The nanobody covered a mixed surface on a GNAT family acetyltransferase from Eubacteriales, where charged side chains on strands and helices lay beside exposed backbone and nonpolar patches. All structures and changes in binding described here came from calculation, not experiment.

Target sequence: MNNRKSFYDVSSFYNKKAILKCSFKGMRYQVQGVSKEDDEKVLQADVWPEPFCYEKTPLDFHTVKEFEYSEDGLDKVYGWICEQYEARKDEWDFALKNPLDKAKQMGLM

Starting nanobody (VHH): QVQLQESGGGLVQAGGSLRLSCAVSGIIFSDLSFYWYRQAPGKQRELVAIILTSGITDYADSAKGRFTISRDNTKNTVYLQMDNLKPEDTAVYYCNADNLSKSYWGQGTQVTVSS

Modelled complex:
């Protein structure tokens, strides 16, 4: 996995409304701050496979989880993305090495 | 402004070859994965070839062994070498590029293969 430092921190990155977008060996991922009702904020983590961008990949192939909007929450985001990589390694490896077959699985021909 | 400009299409006899080019401007080329799609009249657009940022390539069964996708980072250009062309390869060919967030499309180039 990419290291924890590559996820930056809440104060200097996510508070500025920046979105982390990255990939690792067939897994793509995104982390952003999201405002909810009543001024509540969360960190939203989203993982999806190669070979397509966020907007082109069907929702059924995104795995999304929300975490508390804090430095501790960001540490949990990192841990969860590492878990998604390790638990689903065969899926990510398949997508990386067989991008056209993965596209067919997603209905994108 | 991001632009993908295809060129190299035209009329060719069956068994012939064409090389399509896709010149990219207005975005960091090395961040992009590239795709060649084609669409024949009255048919759905189909994915023909992929090249990822890693350089991994893949092809539709109809293109394997005849088409080669490649990229030249110094010229910000992606290519589709099409050999042993058949009449069923007749279509508009589209260059498509994705970074992690967005997808960008060229306007297409016509390939016509006569028997």
């Amino acid at each position: 996995m990419n290291n924890r430092k590559s996820f930056y921190d809440v104060s200097s990155f996510y508070n500025k409304k920046a979105i982390l977008k990255c990939s690792f060996k067939g897994m793509r991922y995104q982390v952003q701050g999201v405002s909810k009702e009543d001024d509540e904020k969360v960190l939203q983590a989203d993982v999806w496979p190669e070979p397509f961008c966020y907007e082109k990949t069907p929702l059924d192939f995104h795995t999304v989880k929300e975490f508390e909007y804090s430095e501790d929450g960001l540490d949990k985001v990192y841990g969860w993305i590492c878990e998604q990589y390790e638990a689903r390694k065969d899926e990510w490896d398949f997508a990386l090495k067989n991008p056209l077959d993965k596209a067919k699985q997603m209905g994108l021909m | 402004q991001v632009q993908l400009q295809e060129s190299g299409g035209g009329l060719v006899q069956a068994g012939g070859s064409l090389r399509l080019s896709c010149a990219v401007s207005g975005i960091i080329f090395s961040d992009l994965s590239f795709y060649w799609y084609r669409q024949a009249p009255g048919k759905q657009r189909e994915l023909v070839a992929i090249i990822l940022t890693s350089g991994i390539t893949d092809y539709a069964d109809s293109a394997k062994g005849r088409f080669t996708i490649s990229r030249d980072n110094t010229k910000n250009t992606v290519y589709l070498q099409m050999d042993n062309l058949k009449p069923e390869d007749t279509a508009v060919y589209y260059c498509n590029a994705d970074n992690l967030s967005k997808s960008y499309w060229g306007q297409g180039t016509q390939v016509t293969v006569s028997s």

Residues are numbered sequentially along each chain, not by an antibody scheme. Each step mutated the incumbent, the best design up to that point, and was compared with it.

## Step 1: position 33

Mutating Ser33 to Lys in CDR1 brought a large predicted loss and was rejected. The serine had only grazed target Arg28, and the mutant could not be placed reliably on the target. Repulsion between lysine and that arginine was a plausible cause.

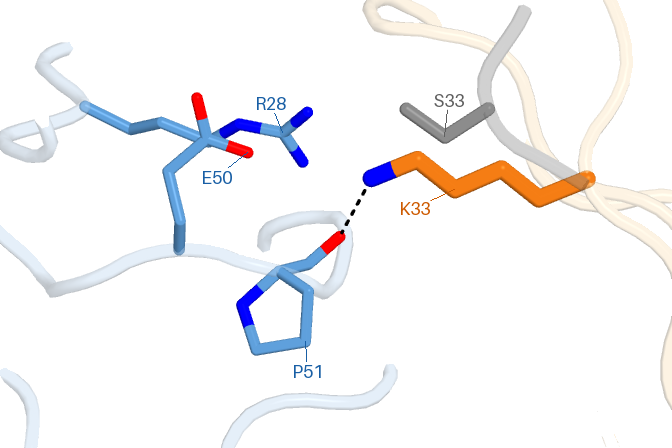
Ser33 to Lys near target Arg28, Glu50 and Pro51, with the old side chain gray, the new one orange and target residues blue. Dashes in these pictures mark polar contacts in a single prediction; some don't hold up in repeat predictions, and the text doesn't count them.

## Step 2: position 50

Ile50 to Leu in CDR2 left predicted binding about the same, so the incumbent stayed. Both isomers packed against target Pro99 and Leu100, suggesting that either nonpolar shape suited this patch, although binder Leu52 lost touch with target Pro51.

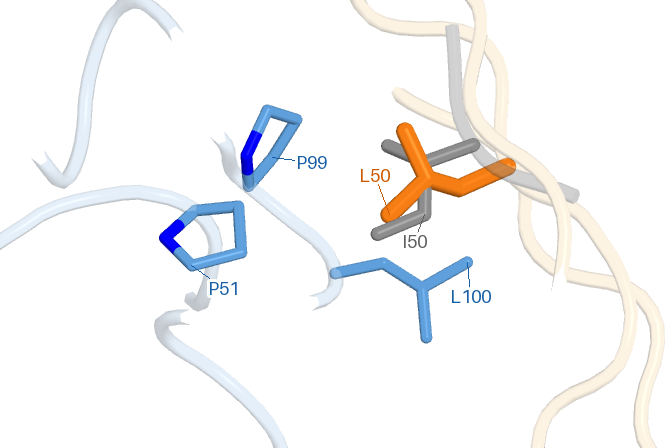
Ile50 to Leu beside target Pro51, Pro99 and Leu100.

## Step 3: position 58

Asp58 to Tyr in CDR2 was disfavored by the calculation and dropped. Tyrosine still lay against target Pro99 and Leu100 but lacked the aspartate's hydrogen bond to the Leu100 backbone. Binder Leu52 and Ile56 also lost their packing, so the bulky ring may have unsettled the loop.

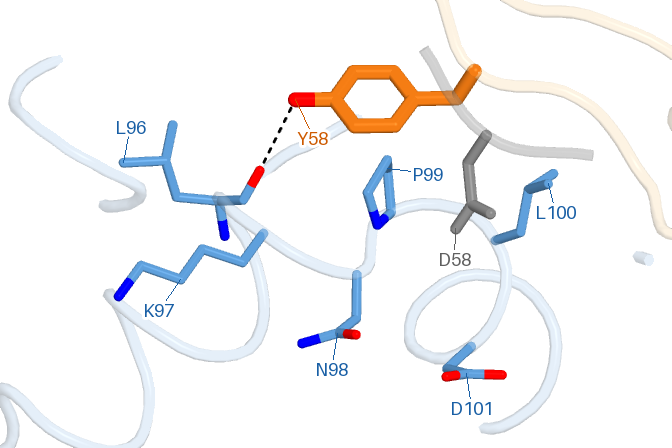
Asp58 to Tyr beside target Pro99, Leu100 and Asp101.

## Step 4: position 98

Asp98 to Gln in CDR3 gave a predicted gain and was carried forward. Glutamine kept the packing and backbone hydrogen bond with target Cys53 and also reached Phe52. That closer fit apparently outweighed losing both the aspartate's salt bridge and binder Asn96's hydrogen bond to target Lys56.

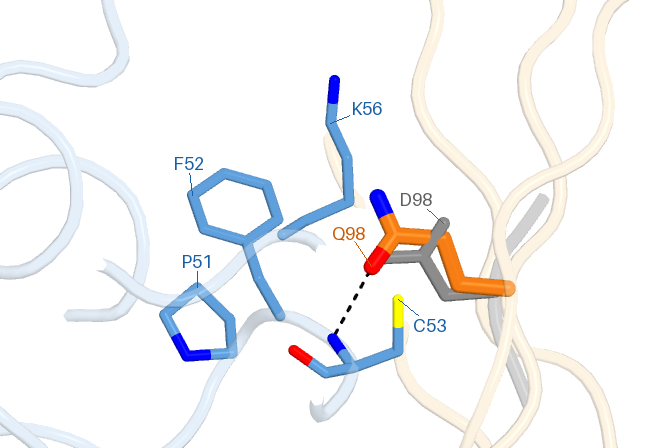
Asp98 to Gln among target Phe52, Cys53 and Lys56.

## Step 5: positions 33 and 98

Ser33 to Asp with Gln98 to Glu made no clear difference to predicted binding and was not kept. Asp33 formed a salt bridge with target Arg28, and Glu98 added one with target Lys56 while retaining the glutamine's contacts. Binder Tyr37 and Asn96 also hydrogen-bonded to Lys56, while binder Leu52 and Ser103 lost packing. Burying charges has a cost, which may have offset the new pairings.

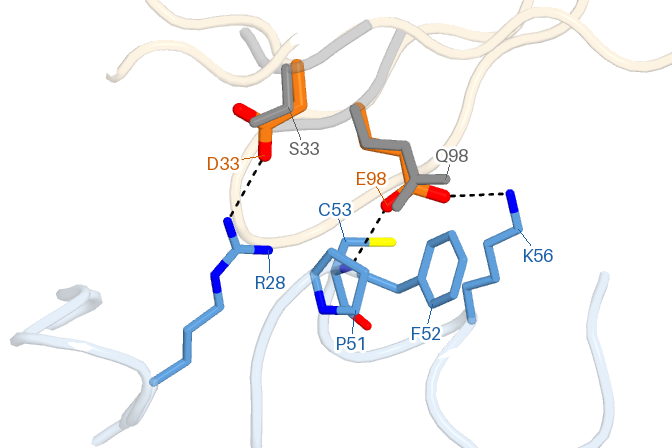
Ser33 to Asp and Gln98 to Glu, with target Arg28, Phe52, Cys53 and Lys56.

## Step 6: positions 33 and 34

Ser33 to Asp with Phe34 to Leu, both in CDR1, was predicted to improve binding, and the pair joined the incumbent. Asp33 again paired with target Arg28, and framework Leu47 gained packing against target Phe52. Neither residue at position 34 made lasting contact with the target. The salt bridge was an appealing explanation, but neither mutation was tested alone.

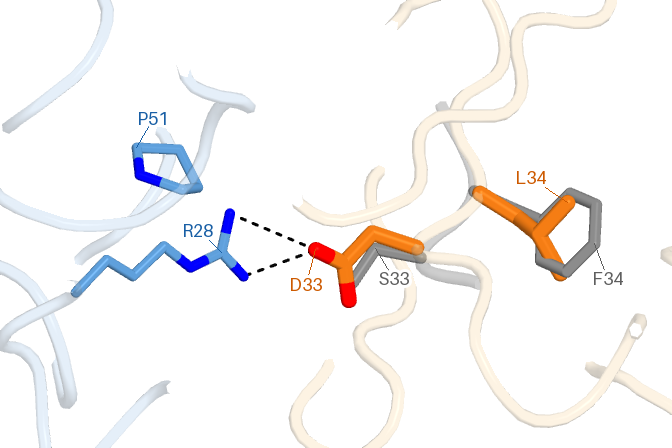
Ser33 to Asp and Phe34 to Leu, with target Arg28 and Pro51.

## Step 7: position 100

The calculation strongly disfavored Leu100 to Lys in CDR3, and leucine was retained. It had nestled against target Lys21, Cys22 and Arg28, with a main-chain hydrogen bond to Tyr54. Lysine kept all but the Arg28 contact, yet its charge probably sat poorly between basic residues.

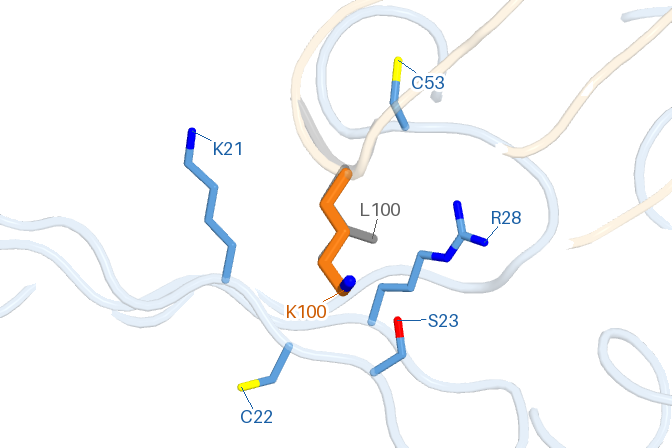
Binder Leu100 to Lys among target Lys21, Cys22 and Arg28.

## Step 8: positions 58 and 100

Asp58 to Gly with Leu100 to Phe produced a large predicted loss and was discarded. Glycine gave up the hydrogen bond to target Leu100 and most of the packing there. Phenylalanine kept the leucine's contacts and reached target Trp48, while binder Leu47 and Ser101 lost some packing. The ring's own effect could not be separated from the glycine's.

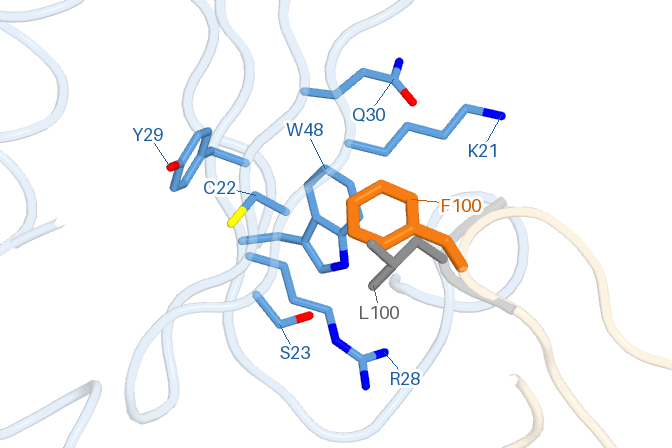
Binder Leu100 to Phe among target Lys21, Cys22, Arg28 and Trp48.

## Step 9: positions 59 and 98

Tyr59 to Trp in CDR2 with Gln98 to Ile was predicted to impair binding severely, and neither was adopted. No dependable pose emerged. Tyr59 had only brushed target Leu100, whereas Gln98 made a hydrogen bond to target Cys53 that an isoleucine side chain cannot. Either mutation could have been responsible.

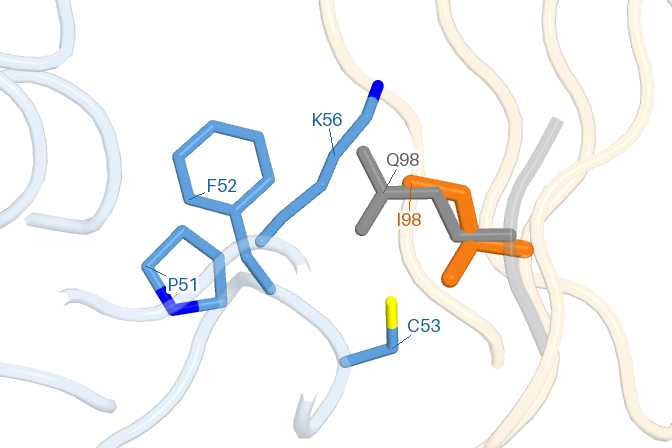
Gln98 to Ile near target Phe52, Cys53 and Lys56.

## Step 10: position 58

For Asp58 to Val, the result was a large predicted loss, and the aspartate stayed. The mutant's placement was uncertain, but valine had no polar group to offer the backbone of target Leu100, a likely reason.

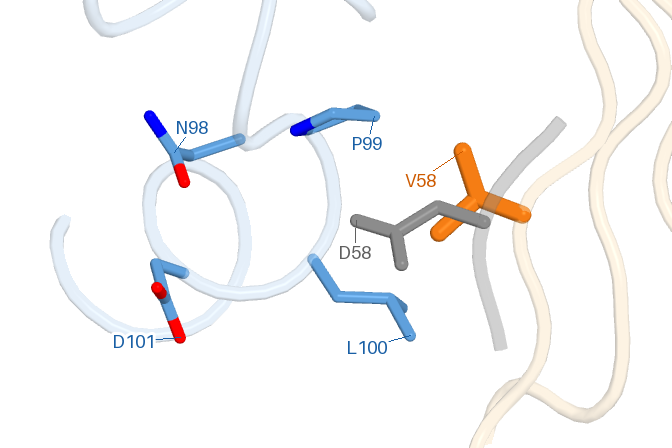
Asp58 to Val near target Pro99, Leu100 and Asp101.

## Step 11: positions 56 and 100

Ile56 to Leu in CDR2 with Leu100 to Gly was heavily disfavored by the calculation and set aside. Leu56 packed against target Pro99, which isoleucine had only skimmed. Gly100 kept the main-chain bond to target Tyr54 but vacated the site at Lys21, Cys22 and Arg28, probably the costlier change.

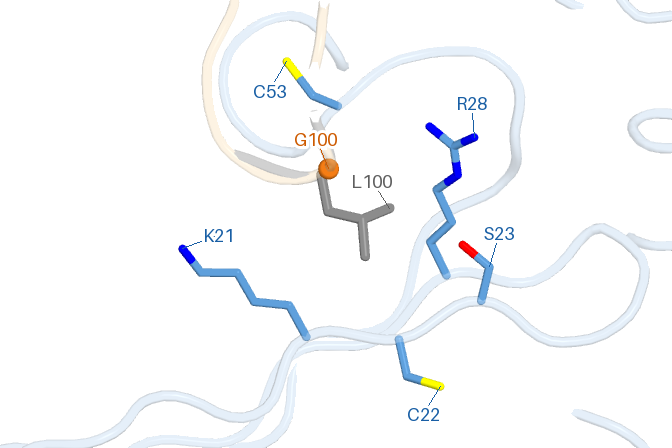
Binder Leu100 to Gly beside target Lys21, Cys22 and Arg28.

## Step 12: positions 98 and 102

A large predicted loss followed Gln98 to Asp with Lys102 to Gly in CDR3, leaving the incumbent unchanged. Aspartate regained the salt bridge to target Lys56 but lost the Phe52 contact and the Cys53 hydrogen bond. Glycine removed most of the packing on target Glu55. Binder Leu100 and Ser101 lost hydrogen bonds too, suggesting a loosened loop.

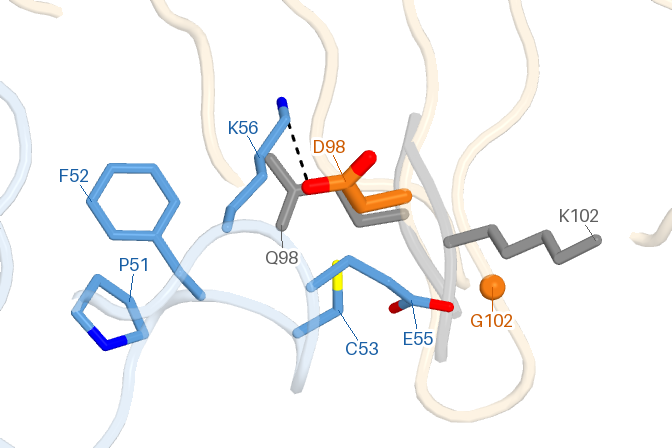
Gln98 to Asp and Lys102 to Gly, with target Phe52, Cys53, Glu55 and Lys56.

## Step 13: position 100

Leu100 to Ala was predicted to impair binding sharply and was rejected. Alanine still bonded to the backbone of target Tyr54 and touched Lys21, but fell short of Cys22 and Arg28. Binder Ser101 and Lys102 lost contacts with target Glu55, so leucine's bulk seemed to help seat its neighbors.

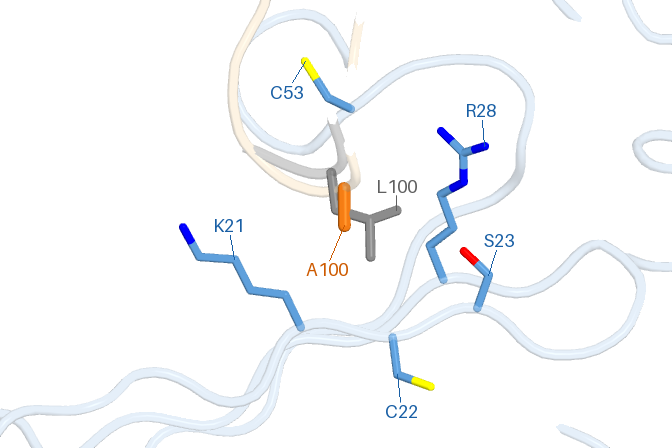
Binder Leu100 to Ala beside target Lys21, Cys22 and Arg28.

## Step 14: position 58

Asp58 to Leu was strongly disfavored by the calculation and dropped. The model found no convincing pose. Leucine resembles aspartate in shape but cannot accept its hydrogen bond, again pointing to the importance of the bond to target Leu100.

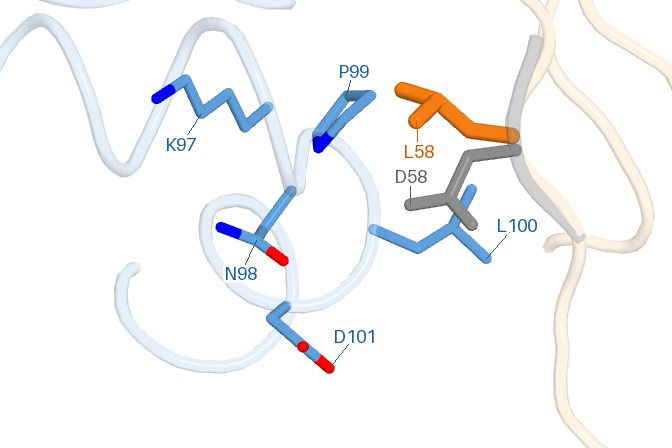
Asp58 to Leu, laid onto the incumbent's pose, near target Pro99, Leu100 and Asp101.

## Step 15: positions 101 and 103

Ser101 to Asp with Ser103 to Arg in CDR3 led to a large predicted loss and was not kept. The new residues formed salt bridges with target Lys21 and Glu55, respectively, but both serines' backbone hydrogen bonds to Glu55 disappeared, as did binder Lys102's packing there. Arg103 also came close to target Lys56, a possible source of repulsion.

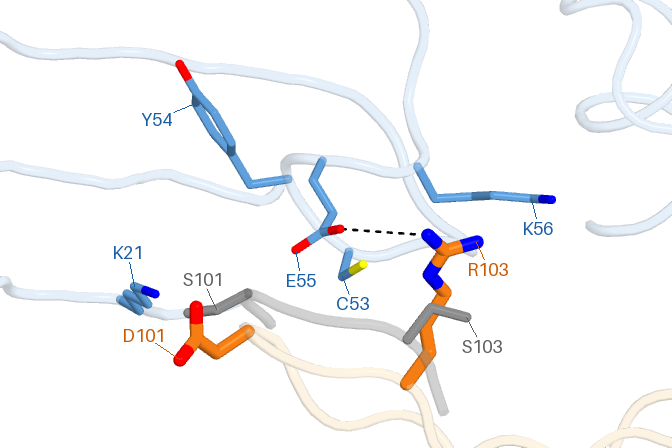
Ser101 to Asp and Ser103 to Arg, with target Lys21, Glu55 and Lys56.

## Step 16: positions 99 and 100

The calculation heavily disfavored Asn99 to Ile in CDR3 with Leu100 to Tyr, and both were discarded. Ile99 lost the asparagine's faint contact with target Cys53. Tyr100 kept target Lys21 and the Tyr54 bond but missed Cys22 and Arg28, and binder Ser101 lost its bond to target Glu55. The ring may have fitted poorly, though it was not tested alone.

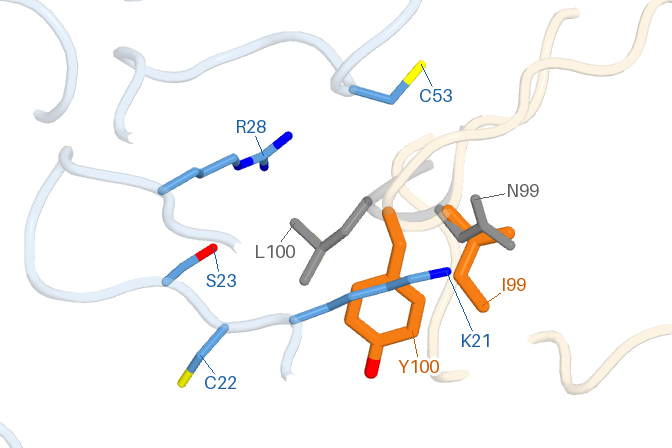
Binder Asn99 to Ile and Leu100 to Tyr, with target Lys21, Cys22, Arg28 and Cys53.

## Step 17: position 99

Asn99 to Asp yielded a predicted gain and entered the incumbent. Both residues made only glancing contact with target Cys53, and binder Ile50 lost its packing on target Pro99. The contacts did not explain the gain.

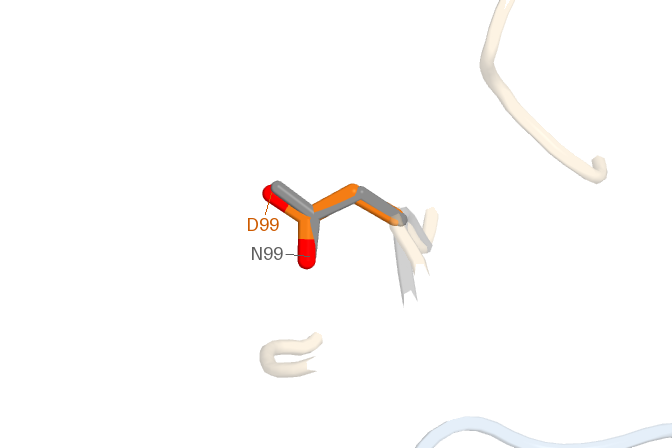
Binder Asn99 to Asp, with no target residue close enough to be drawn.

## Step 18: position 101

Ser101 to Asp left predicted binding essentially level and was not adopted. A salt bridge replaced the serine's hydrogen bond to target Lys21, and the main-chain bond to Glu55 survived. This suggested that Arg103 drove the predicted loss in step 15, although the incumbent then still had Asn99.

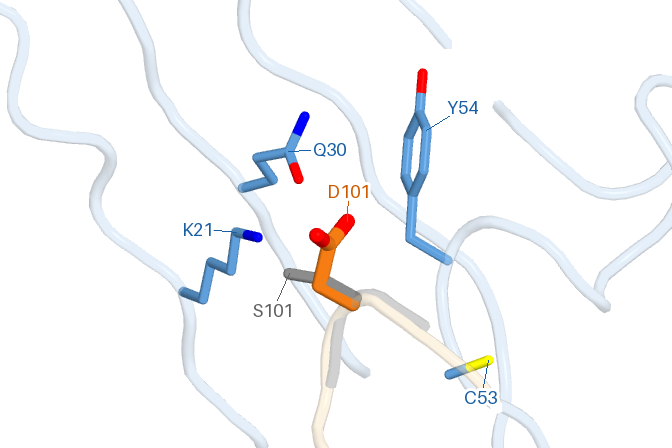
Binder Ser101 to Asp near target Lys21, Gln30 and Tyr54.

## The final design

The best design, from step 17, carried Ser33 to Asp, Phe34 to Leu, Asp98 to Gln and Asn99 to Asp. It was strongly favored over the start by the calculation, and its interface was modelled with confidence.

Final sequence: QVQLQESGGGLVQAGGSLRLSCAVSGIIFSDLDLYWYRQAPGKQRELVAIILTSGITDYADSAKGRFTISRDNTKNTVYLQMDNLKPEDTAVYYCNAQDLSKSYWGQGTQVTVSS

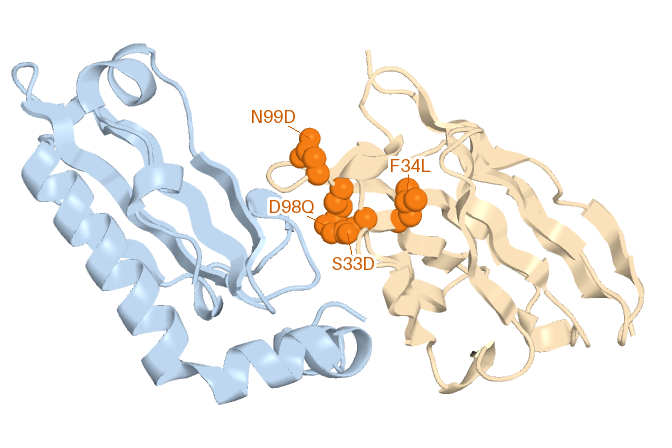
The final complex, with the target pale blue, the binder pale orange and side chains that differ from the start as orange spheres.

## What the target wants

The predictions favored two main anchors on the binder. Leu100 supplied a medium-sized nonpolar side chain against target Lys21, Cys22 and Arg28, and Asp58 accepted a hydrogen bond from the backbone of target Leu100. Binder Gln98 added polar and packing contacts at target Phe52 and Cys53, while CDR3 followed target Tyr54 and Glu55 through backbone hydrogen bonds. Binder Tyr35, Leu47 and Ile50 covered the nonpolar patches, with leucine tolerated at 50.

Aspartate was favored at binder position 99 and, together with Leu34, at position 33 facing target Arg28. The predictions argued against lysine at 33 or 100, small residues at 100, nonpolar or aromatic residues at 58, and probably arginine at 103. Extra salt bridges did not guarantee a predicted gain, and those that came with lost backbone hydrogen bonds accompanied large predicted losses.